User: The target is a HEPN domain-containing protein from Segatella, and the binder is a nanobody. Both chains are numbered sequentially from their first residue.
Target sequence: MKNGYVETAANRLYYAAYYAVSALLISYKYEASTHNGVIQMFGKVFLRNNIIDKKYGKTFNQLFSLRLTGDYEDRHILDMETEVLPLVEPAKELIDLVSEMAKKQLKELTL
Starting nanobody, the first reference: DVQLQASGGGSVQAGGSLRLSCVASQNLSSNYIMGWYRQVPGSQRERVALIFGVTINYAGSVEGRFTISRDNAKNSIYLQMNNLKPEDSAVYYCRAVRDEEYWGQGTQVTVSS

Predicted structure:
Amino acid sequence: MKNGYVETAANRLYYAAYYAVSALLISYKYEASTHNGVIQMFGKVFLRNNIIDKKYGKTFNQLFSLRLTGDYEDRHILDMETEVLPLVEPAKELIDLVSEMAKKQLKELTL
Amino acid sequence: DVQLQASGGGSVQAGGSLRLSCVASQNLSSNYIMGWYRQVPGSQRERVALIFGVTINYAGSVEGRFTISRDNAKNSIYLQMNNLKPEDSAVYYCRAVRDEEYWGQGTQVTVSS
């Protein structure tokens, strides 16, 4: 039972970041419709051009790695203390940053 | 294909001001990252300021003295440079990037003591 909560927590953390980054890309009129597409476009636009610190790209890739994927994805066993909890604060920082940037950009588009 | 033309450089004494202009050959939307870089002979180009939609970043050495701005109607960005110092002397280049990277011709800024 507790292992199921670990995987659920990891998924929720990743998807929160994924939707925040996706909103940022949309606010700047970029399109990406797959998880890998969002990661690549975030890197190309915001990280390579030093708009956002590369540490946030590392956080996003780590969260993506926690996501269940592939043919045997239900066999990935996550450890809460060593794999998920250390990412909670970095993920919150990433989400807060990109969400605030997206909100400011969307406000400009509606004006 | 985008062409950028930078202008507004010149010679001023320390403490003076200059305003650089960069005009794009076509309408650049908010999804272009635009900015100013500068280069002293023998060194690499360094970032001075970037503007991307509502996001603006400055190099620490110019923050509080320089202001980047954008006029979409004129397809232009500007760099207002106040309280200029001799170490600000350089060739200033504007840059635009979306899928490909475009650079303007440099404009010389010379600040004398």
């Amino acid at each position: 039972m507790k292992n199921g909560y670990v995987e659920t927590a990891a998924n929720r953390l990743y998807y929160a970041a994924y939707y925040a980054v996706s909103a940022l890309l949309i606010s700047y009129k970029y399109e990406a419709s797959t998880h890998n597409g969002v990661i690549q476009m975030f890197g190309k636009v915001f990280l390579r051009n030093n708009i956002i610190d590369k540490k946030y790209g590392k956080t996003f890739n780590q969260l993506f790695s926690l996501r269940l994927t592939g043919d045997y994805e239900d066999r990935h066993i996550l450890d809460m203390e060593t794999e998920v909890l250390p990412l909670v604060e970095p993920a919150k920082e990433l989400i807060d940053l990109v969400s605030e940037m997206a909100k400011k950009q969307l406000k400009e588009l509606t004006l | 294909d985008v062409q950028l033309q930078a202008s507004g450089g010149g010679s001023v004494q320390a403490g003076g001001s200059l305003r650089l202009s960069c005009v794009a050959s076509q309408n650049l939307s908010s999804n272009y990252i635009m900015g100013w870089y500068r280069q002293v002979p023998g060194s690499q180009r360094e970032r001075v300021a970037l503007i991307f939609g509502v996001t603006i970043n400055y190099a620490g050495s110019v923050e509080g003295r320089f202001t980047i701005s954008r006029d979409n109607a004129k397809n232009s960005i500007y760099l207002q440079m106040n309280n200029l110092k001799p170490e600000d002397s350089a060739v200033y280049y504007c840059r635009a990037v979306r899928d490909e990277e475009y650079w303007g011709q440099g404009t010389q800024v010379t600040v004398s003591s």
All structures and outcomes here come from a structure prediction model, and no experiment has tested them. The first mutant carries F52E. What does Phe52 do, and how does the replacement fare?

Expert: Phe52 sits in CDR2. Its side chain packs against the target's Tyr28, Val45, Phe46 and Ile51, and its backbone hydrogen-bonds to Tyr28. The mutant is far inferior by the score, so the reference keeps Phe52. The model no longer settles on a reliable placement for Glu52. A likely reason is that a charged side chain is a poor substitute for an aromatic one among largely hydrophobic neighbors.

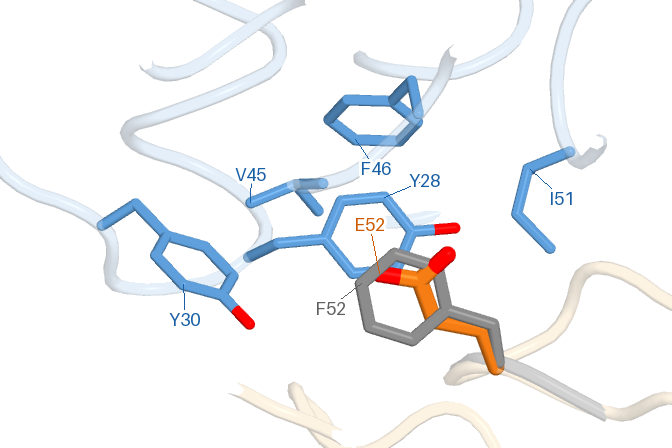
F52E laid onto the earlier pose, near target residues Tyr28, Val45, Phe46 and Ile51, with the old side chain gray, the new one orange and the target blue. The close-ups each come from a single predicted structure, whose polar contacts are dashed; the text follows the consensus of the predictions, so the two can differ.

User: Next, T55V, also in CDR2. What does the threonine contribute?

Expert: Thr55 hydrogen-bonds to the target's Tyr28. The mutant ranks level with the reference, which stays unchanged. Val55 gives up that hydrogen bond and packs on Ile51 instead, while the binder's Arg95 loses its hydrogen bond to Asn49. Perhaps the new hydrophobic contact offsets the lost polar ones.

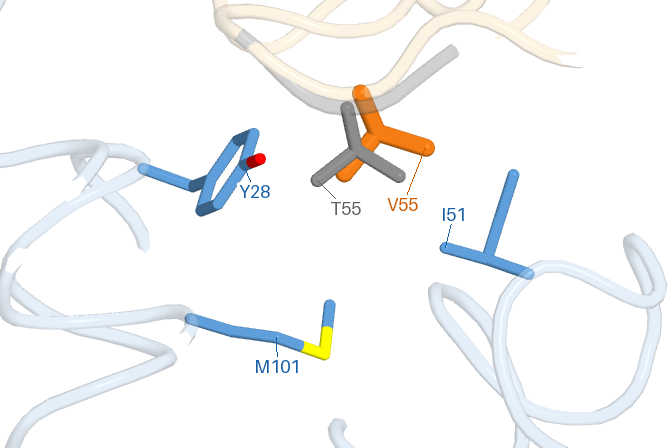
T55V beside target residues Tyr28, Ile51 and Met101.

User: What about G53N, between those two positions?

Expert: Gly53 has no side chain to offer and only grazes the target's Tyr28 and Gln105. The replacement is expected to hurt, and the glycine stays. Asn53 has no dependable modelled position, so there are no new contacts to read. Its added bulk may be hard to fit where glycine sat close to the target.

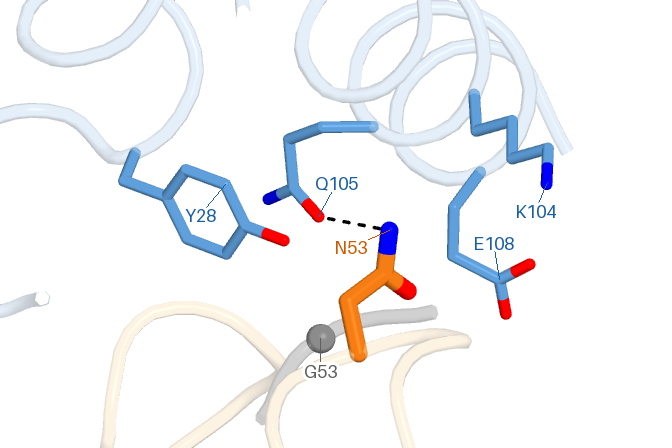
G53N near target residues Tyr28, Lys104, Gln105 and Glu108.

User: The following mutant pairs G53R with V54Q. What does Val54 touch?

Expert: Val54, in CDR2, packs on Lys104, Gln105 and Glu108 of a target helix, and its backbone hydrogen-bonds to Gln105. Gly53 makes only the slight contacts already described. The double mutant is computed to be strongly unfavorable, and neither replacement is kept. The model cannot place Arg53 or Gln54 reliably. Both are larger and more polar than what they replace, but the pair doesn't show which one does the harm.

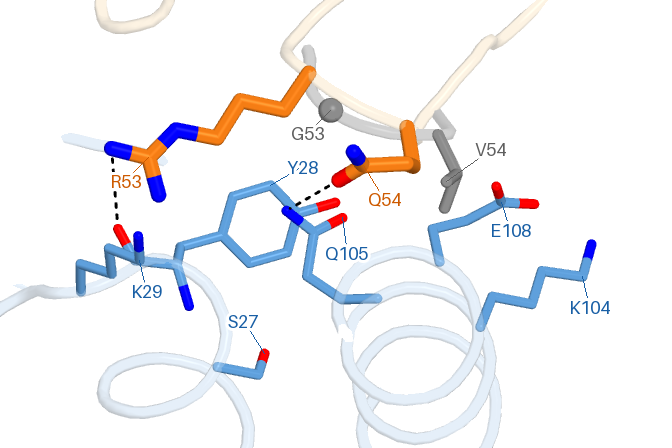
G53R and V54Q near target residues Tyr28, Lys104, Gln105 and Glu108.

User: Now CDR3: V97Y. Is Val97 doing much?

Expert: Very little; it makes only a marginal contact with the target's Asn49. With Tyr97 the design ranks far higher and becomes the new reference. The tyrosine packs on Asn49, probably because its larger ring offers more surface. Other contacts move too: Arg98 now hydrogen-bonds to the backbone of Tyr28 and Lys29, while Asn31 shifts from Tyr30 to Lys29 and Val54 no longer packs on Gln105.

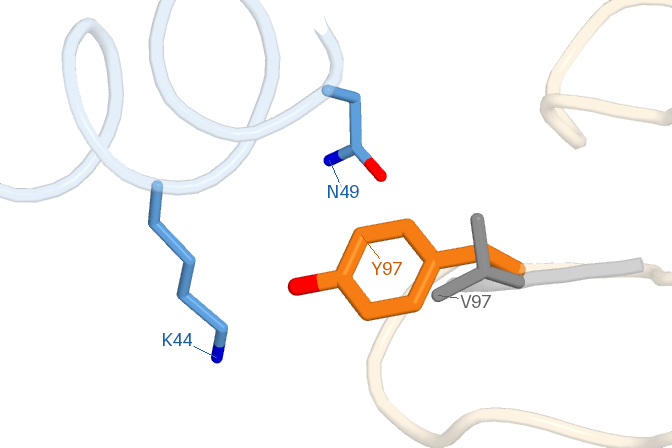
V97Y beside target residues Lys44 and Asn49.

User: With Tyr97 in place, the next mutant is R98I. What would be given up?

Expert: Arg98, in CDR3, uses its side chain to hydrogen-bond to the backbone of the target's Tyr28 and Lys29. Its own backbone hydrogen-bonds to Tyr30, on which it also packs. The mutant ranks lower, so Arg98 stays. Ile98 keeps just a faint contact with Tyr30. Gains elsewhere, including a hydrogen bond from Asn57 to the backbone of Ile51, don't make up for this. Isoleucine's side chain cannot hydrogen-bond, which plausibly explains the loss.

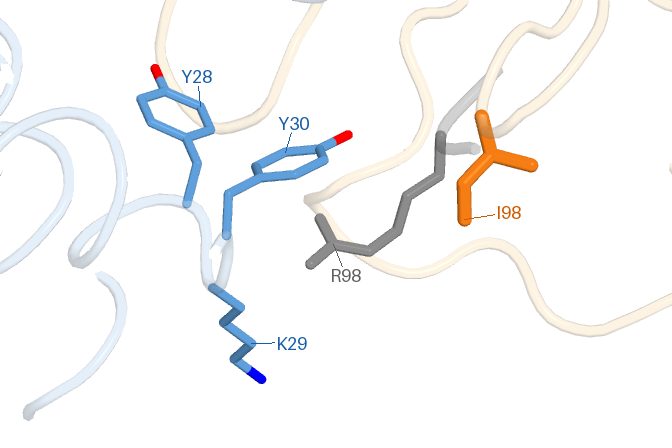
R98I near target residues Tyr28, Lys29 and Tyr30.

User: Then G53S together with R95K. What is Arg95's role?

Expert: Arg95, in CDR3, hydrogen-bonds to the target's Asn49, while Gly53 still only skims Tyr28 and Gln105. The modelled interface deteriorates, and both original residues remain. Ser53 actually gains contacts, packing on Tyr28 and hydrogen-bonding to Gln105. Lys95, however, loses the hydrogen bond to Asn49, and Phe52's backbone loses its bond to Tyr28. Those losses may outweigh the gains, though the two replacements aren't separated.

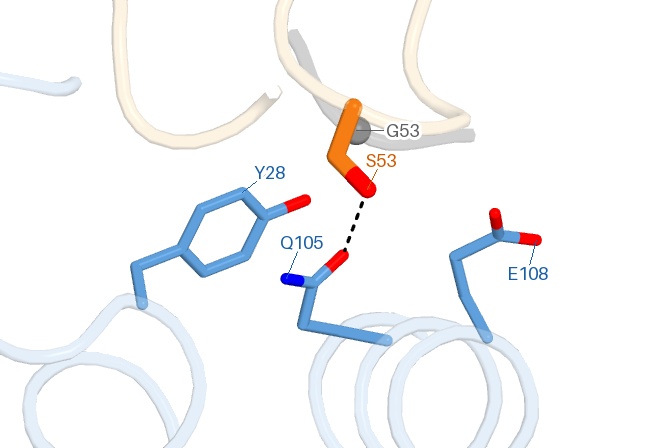
G53S near target residues Tyr28, Gln105 and Glu108.

User: Another pair: G53Y and R98Y. How does it compare?

Expert: This exchanges the small Gly53 for a large aromatic residue and removes Arg98 with its hydrogen bonds to Tyr28, Lys29 and Tyr30. The double mutant is far inferior by the score, and the reference is unchanged. Neither tyrosine gets a trustworthy position. Bulk at 53 and the loss of arginine's charge at 98 are both plausible causes, and this mutant cannot tell them apart.

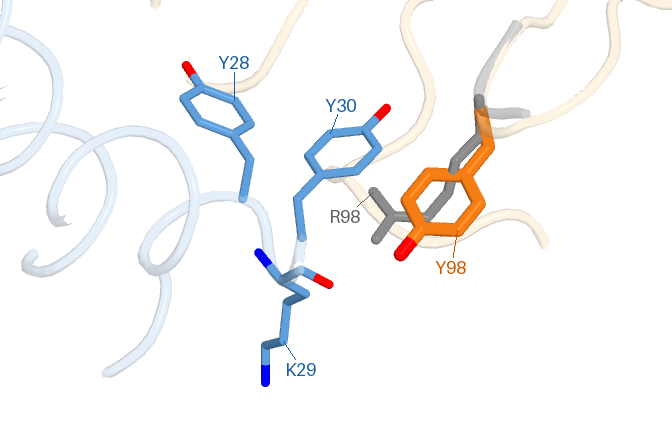
R98Y laid onto the earlier pose, near target residues Tyr28, Lys29 and Tyr30.

User: Back to CDR2 with V54P. What does Val54 hold in the current reference?

Expert: It packs on Lys104 and Glu108 of the target helix. Replacing it is computed to be favorable, and the proline mutant becomes the reference. Pro54 packs on Lys104, Gln105 and Glu108. Nearby in CDR1, Ser30 now packs on Glu108 and Asn31 hydrogen-bonds to Gln105. Proline is compact, nonpolar and rigid, which may suit this spot.

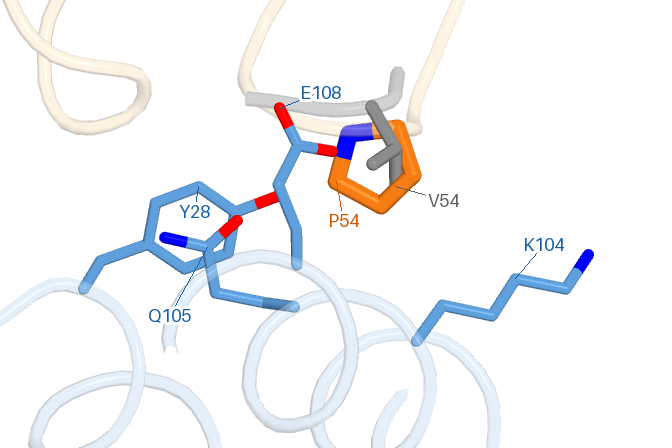
V54P against target residues Lys104, Gln105 and Glu108.

User: L50F comes next. Where does Leu50 point?

Expert: Leu50, in CDR2, packs on Asn50 and Ile51 in a target loop. The replacement leaves the ranking essentially where it was, so leucine is retained. Phe50 packs on the same two residues, but the binder's Asn57 loses its hydrogen bond to the backbone of Asn50. Either hydrophobic side chain seems to serve here.

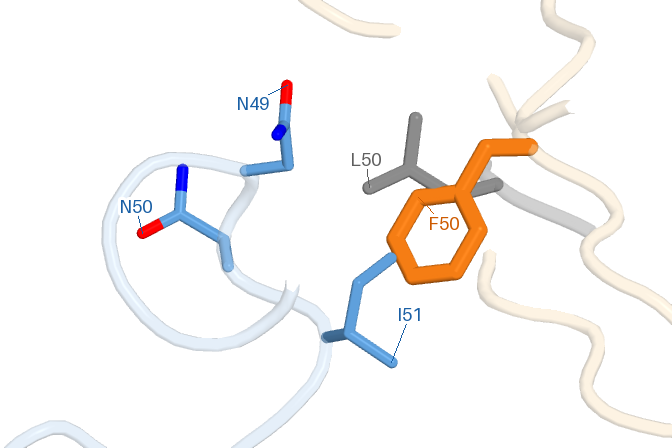
L50F beside target residues Asn49, Asn50 and Ile51.

User: Position 52 again, this time F52R. Does a positive charge behave differently from the earlier glutamate?

Expert: Phe52 still packs on Tyr28, Val45, Phe46 and Ile51 and makes its backbone hydrogen bond to Tyr28. The arginine mutant ranks far lower and is set aside. As with glutamate, no well-defined placement emerges. With both charges failing in the predictions, charge itself looks unsuited to this hydrophobic contact.

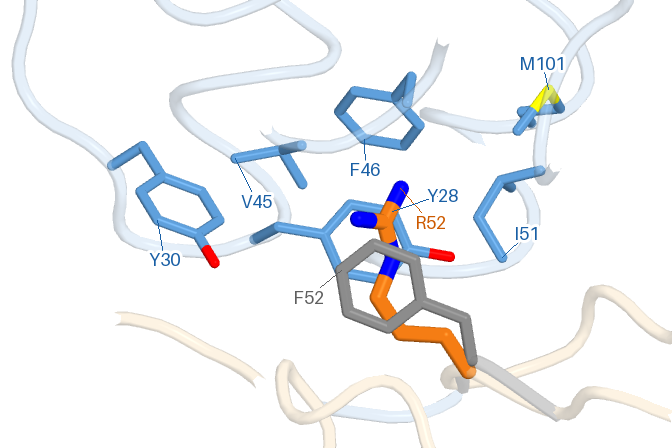
F52R laid onto the earlier pose, near target residues Tyr28, Val45, Phe46 and Ile51.

User: And F52L, which stays hydrophobic but drops the ring?

Expert: The same Phe52 contacts are at stake. F52L is expected to hurt, though less than either charged replacement, and Phe52 stays. Leu52 retains the backbone hydrogen bond and the packing on Tyr28, Phe46 and Ile51, but loses Val45. Ser30 also stops packing on Glu108. Leucine is smaller and not aromatic, so it probably fills the site less well.

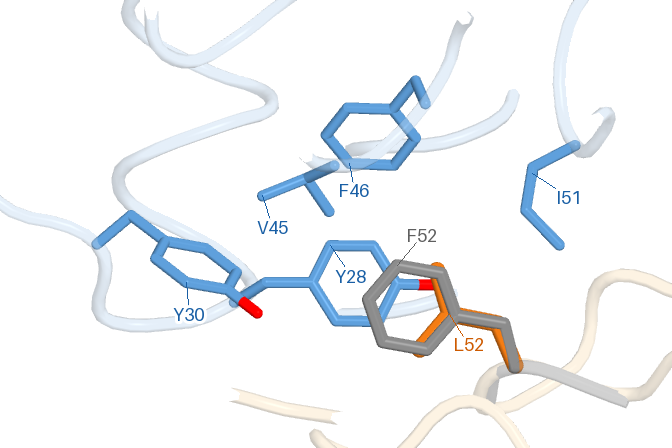
F52L among target residues Tyr28, Val45, Phe46 and Ile51.

User: Now P54S, replacing the proline in the reference.

Expert: Pro54 packs on Lys104, Gln105 and Glu108. The serine mutant is inferior by the score, and proline remains. Ser54 packs only on Glu108, and Ser30 loses its own packing there. A smaller, more polar side chain likely gives less nonpolar contact along this helix.

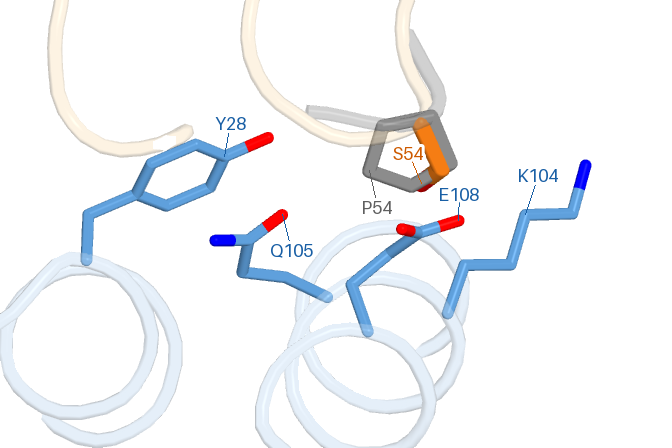
P54S near target residues Lys104, Gln105 and Glu108.

User: The next mutant combines Y97A and R98V in CDR3. What is at stake?

Expert: Tyr97 packs on the target's Asn49, and Arg98 supplies the hydrogen bonds to Tyr28, Lys29 and Tyr30. The modelled interface deteriorates sharply, so both residues stay. Ala97 makes only a weak contact with Tyr30, and Val98 packs on Tyr30 without the hydrogen bonds. A new salt bridge from Asp99 to Lys44 doesn't rescue it. Lost aromatic surface and lost hydrogen bonding could each contribute.

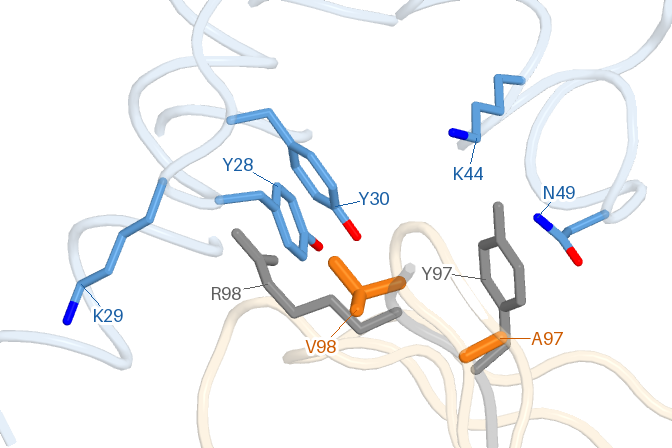
Y97A and R98V near target residues Tyr28, Lys29, Tyr30 and Asn49.

User: N31I comes with T55V, the valine seen earlier. What do the old residues touch now?

Expert: Asn31, in CDR1, packs on Lys29 and hydrogen-bonds to Gln105. Thr55 has only minor contacts with Tyr28, Ile51 and Met101. The double mutant is superior by the score and becomes the reference. Ile31 packs on Tyr28 and Lys29, giving up the bond to Gln105, while Val55 touches the same residues as threonine, just as lightly. Greater hydrophobic contact at 31 may help. T55V alone made no difference in an earlier reference, but N31I isn't tested alone.

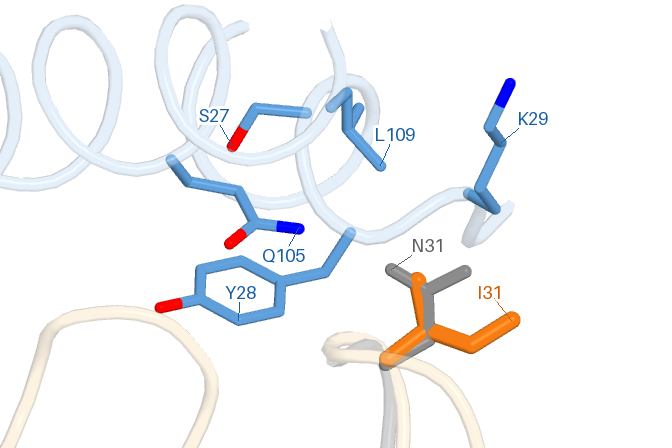
N31I near target residues Tyr28, Lys29 and Gln105.

User: What of I33Y with R95E?

Expert: Ile33, in CDR1, packs on the target's Asn49 and Ile51, and Arg95 hydrogen-bonds to Asn49. The pair is computed to be highly unfavorable, and the reference stands. Neither new side chain has a position worth interpreting. Tyrosine is bulkier than isoleucine, and glutamate reverses arginine's charge; either could be responsible.

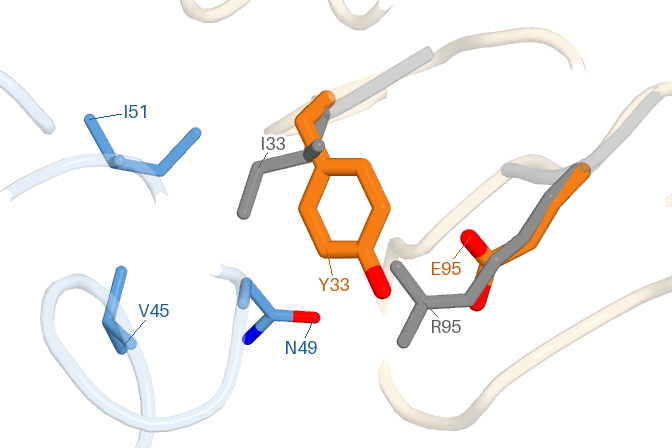
I33Y and R95E laid onto the earlier pose, near target residues Val45, Asn49 and Ile51.

User: One more at position 52: F52P.

Expert: Phe52's packing on Tyr28, Val45, Phe46 and Ile51, and its backbone hydrogen bond to Tyr28, are again in question. Proline ranks far lower, and Phe52 is kept. Pro52 packs on Tyr28 alone. Ser30 gains a backbone hydrogen bond to Gln105, but Ile33 loses its packing on Asn49. Proline is nonpolar yet too small to replace the phenylalanine ring, a likely reason for the drop.

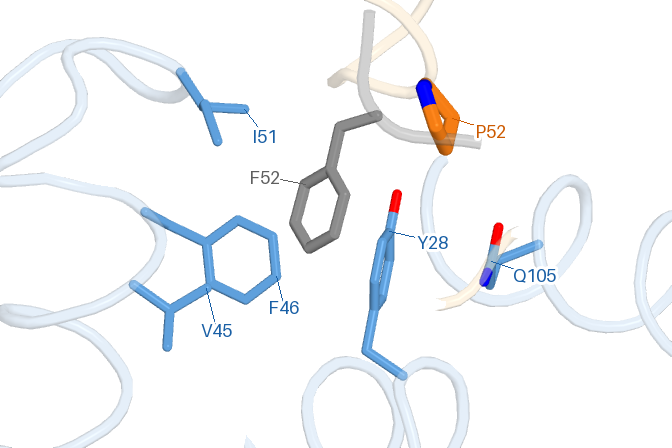
F52P near target residues Tyr28, Val45, Phe46 and Ile51.

User: And R98V, now without any change at 97?

Expert: Arg98 still hydrogen-bonds to the backbone of Tyr28 and Lys29 through its side chain and to Tyr30 through its backbone. The mutant is far inferior by the score, so arginine stays. Val98 has only a slight contact with Tyr30. This isolates the replacement: losing Arg98 is enough for a large predicted drop, even with Tyr97 present.

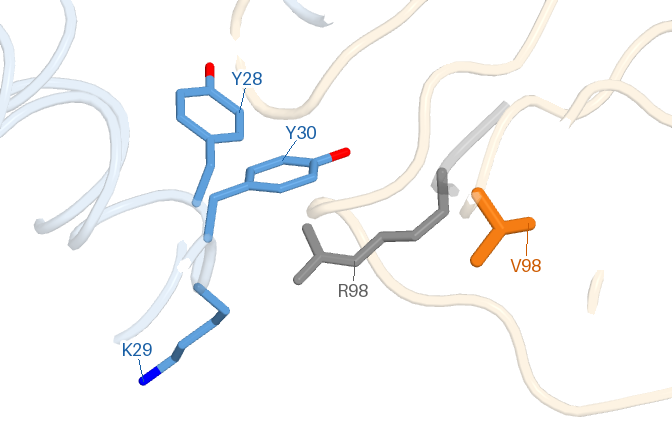
R98V near target residues Tyr28, Lys29 and Tyr30.

User: Which design is best overall, and what does this target want from a binder?

Expert: The best is the reference carrying N31I, V54P, T55V and V97Y, which ranks far above the start.
Final nanobody: DVQLQASGGGSVQAGGSLRLSCVASQNLSSIYIMGWYRQVPGSQRERVALIFGPVINYAGSVEGRFTISRDNAKNSIYLQMNNLKPEDSAVYYCRAYRDEEYWGQGTQVTVSS

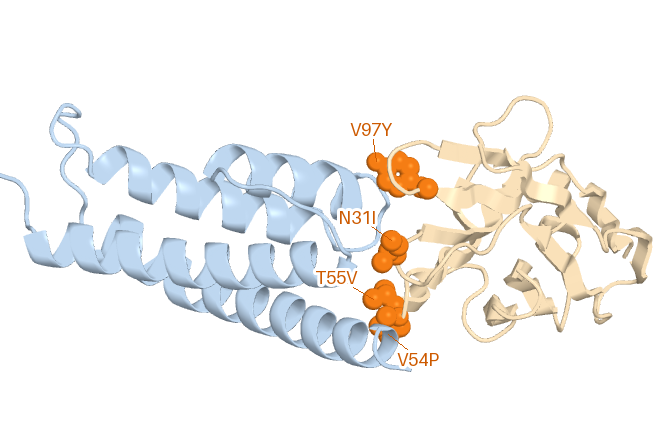
The whole final complex, with the target pale blue, the binder pale orange and the changed side chains as orange spheres.

Expert: The predictions favor a large aromatic residue at 52, set among the target's Tyr28, Val45, Phe46 and Ile51. Leucine is worse there, and proline or either charge much worse. They favor arginine at 98, whose side chain reaches the backbone of Tyr28 and Lys29; isoleucine and valine both fall short. Tyrosine at 97 is a large gain over valine against Asn49.

At 54, facing Lys104, Gln105 and Glu108, compact, nonpolar proline outranks both valine and serine. Position 50 accepts leucine or phenylalanine against Asn50 and Ile51. Glycine is the safest choice at 53: asparagine hurts alone, and serine, arginine and tyrosine appear only in losing pairs.

Other lessons are less certain. Isoleucine at 31 looks helpful, but arrived with T55V. Keeping Ile33, and Arg95 for its hydrogen bond to Asn49, seems prudent, though their replacements were tested only in pairs. Above all, the predictions advise against putting charge at 52, adding bulk at 53 or giving up the arginine at 98.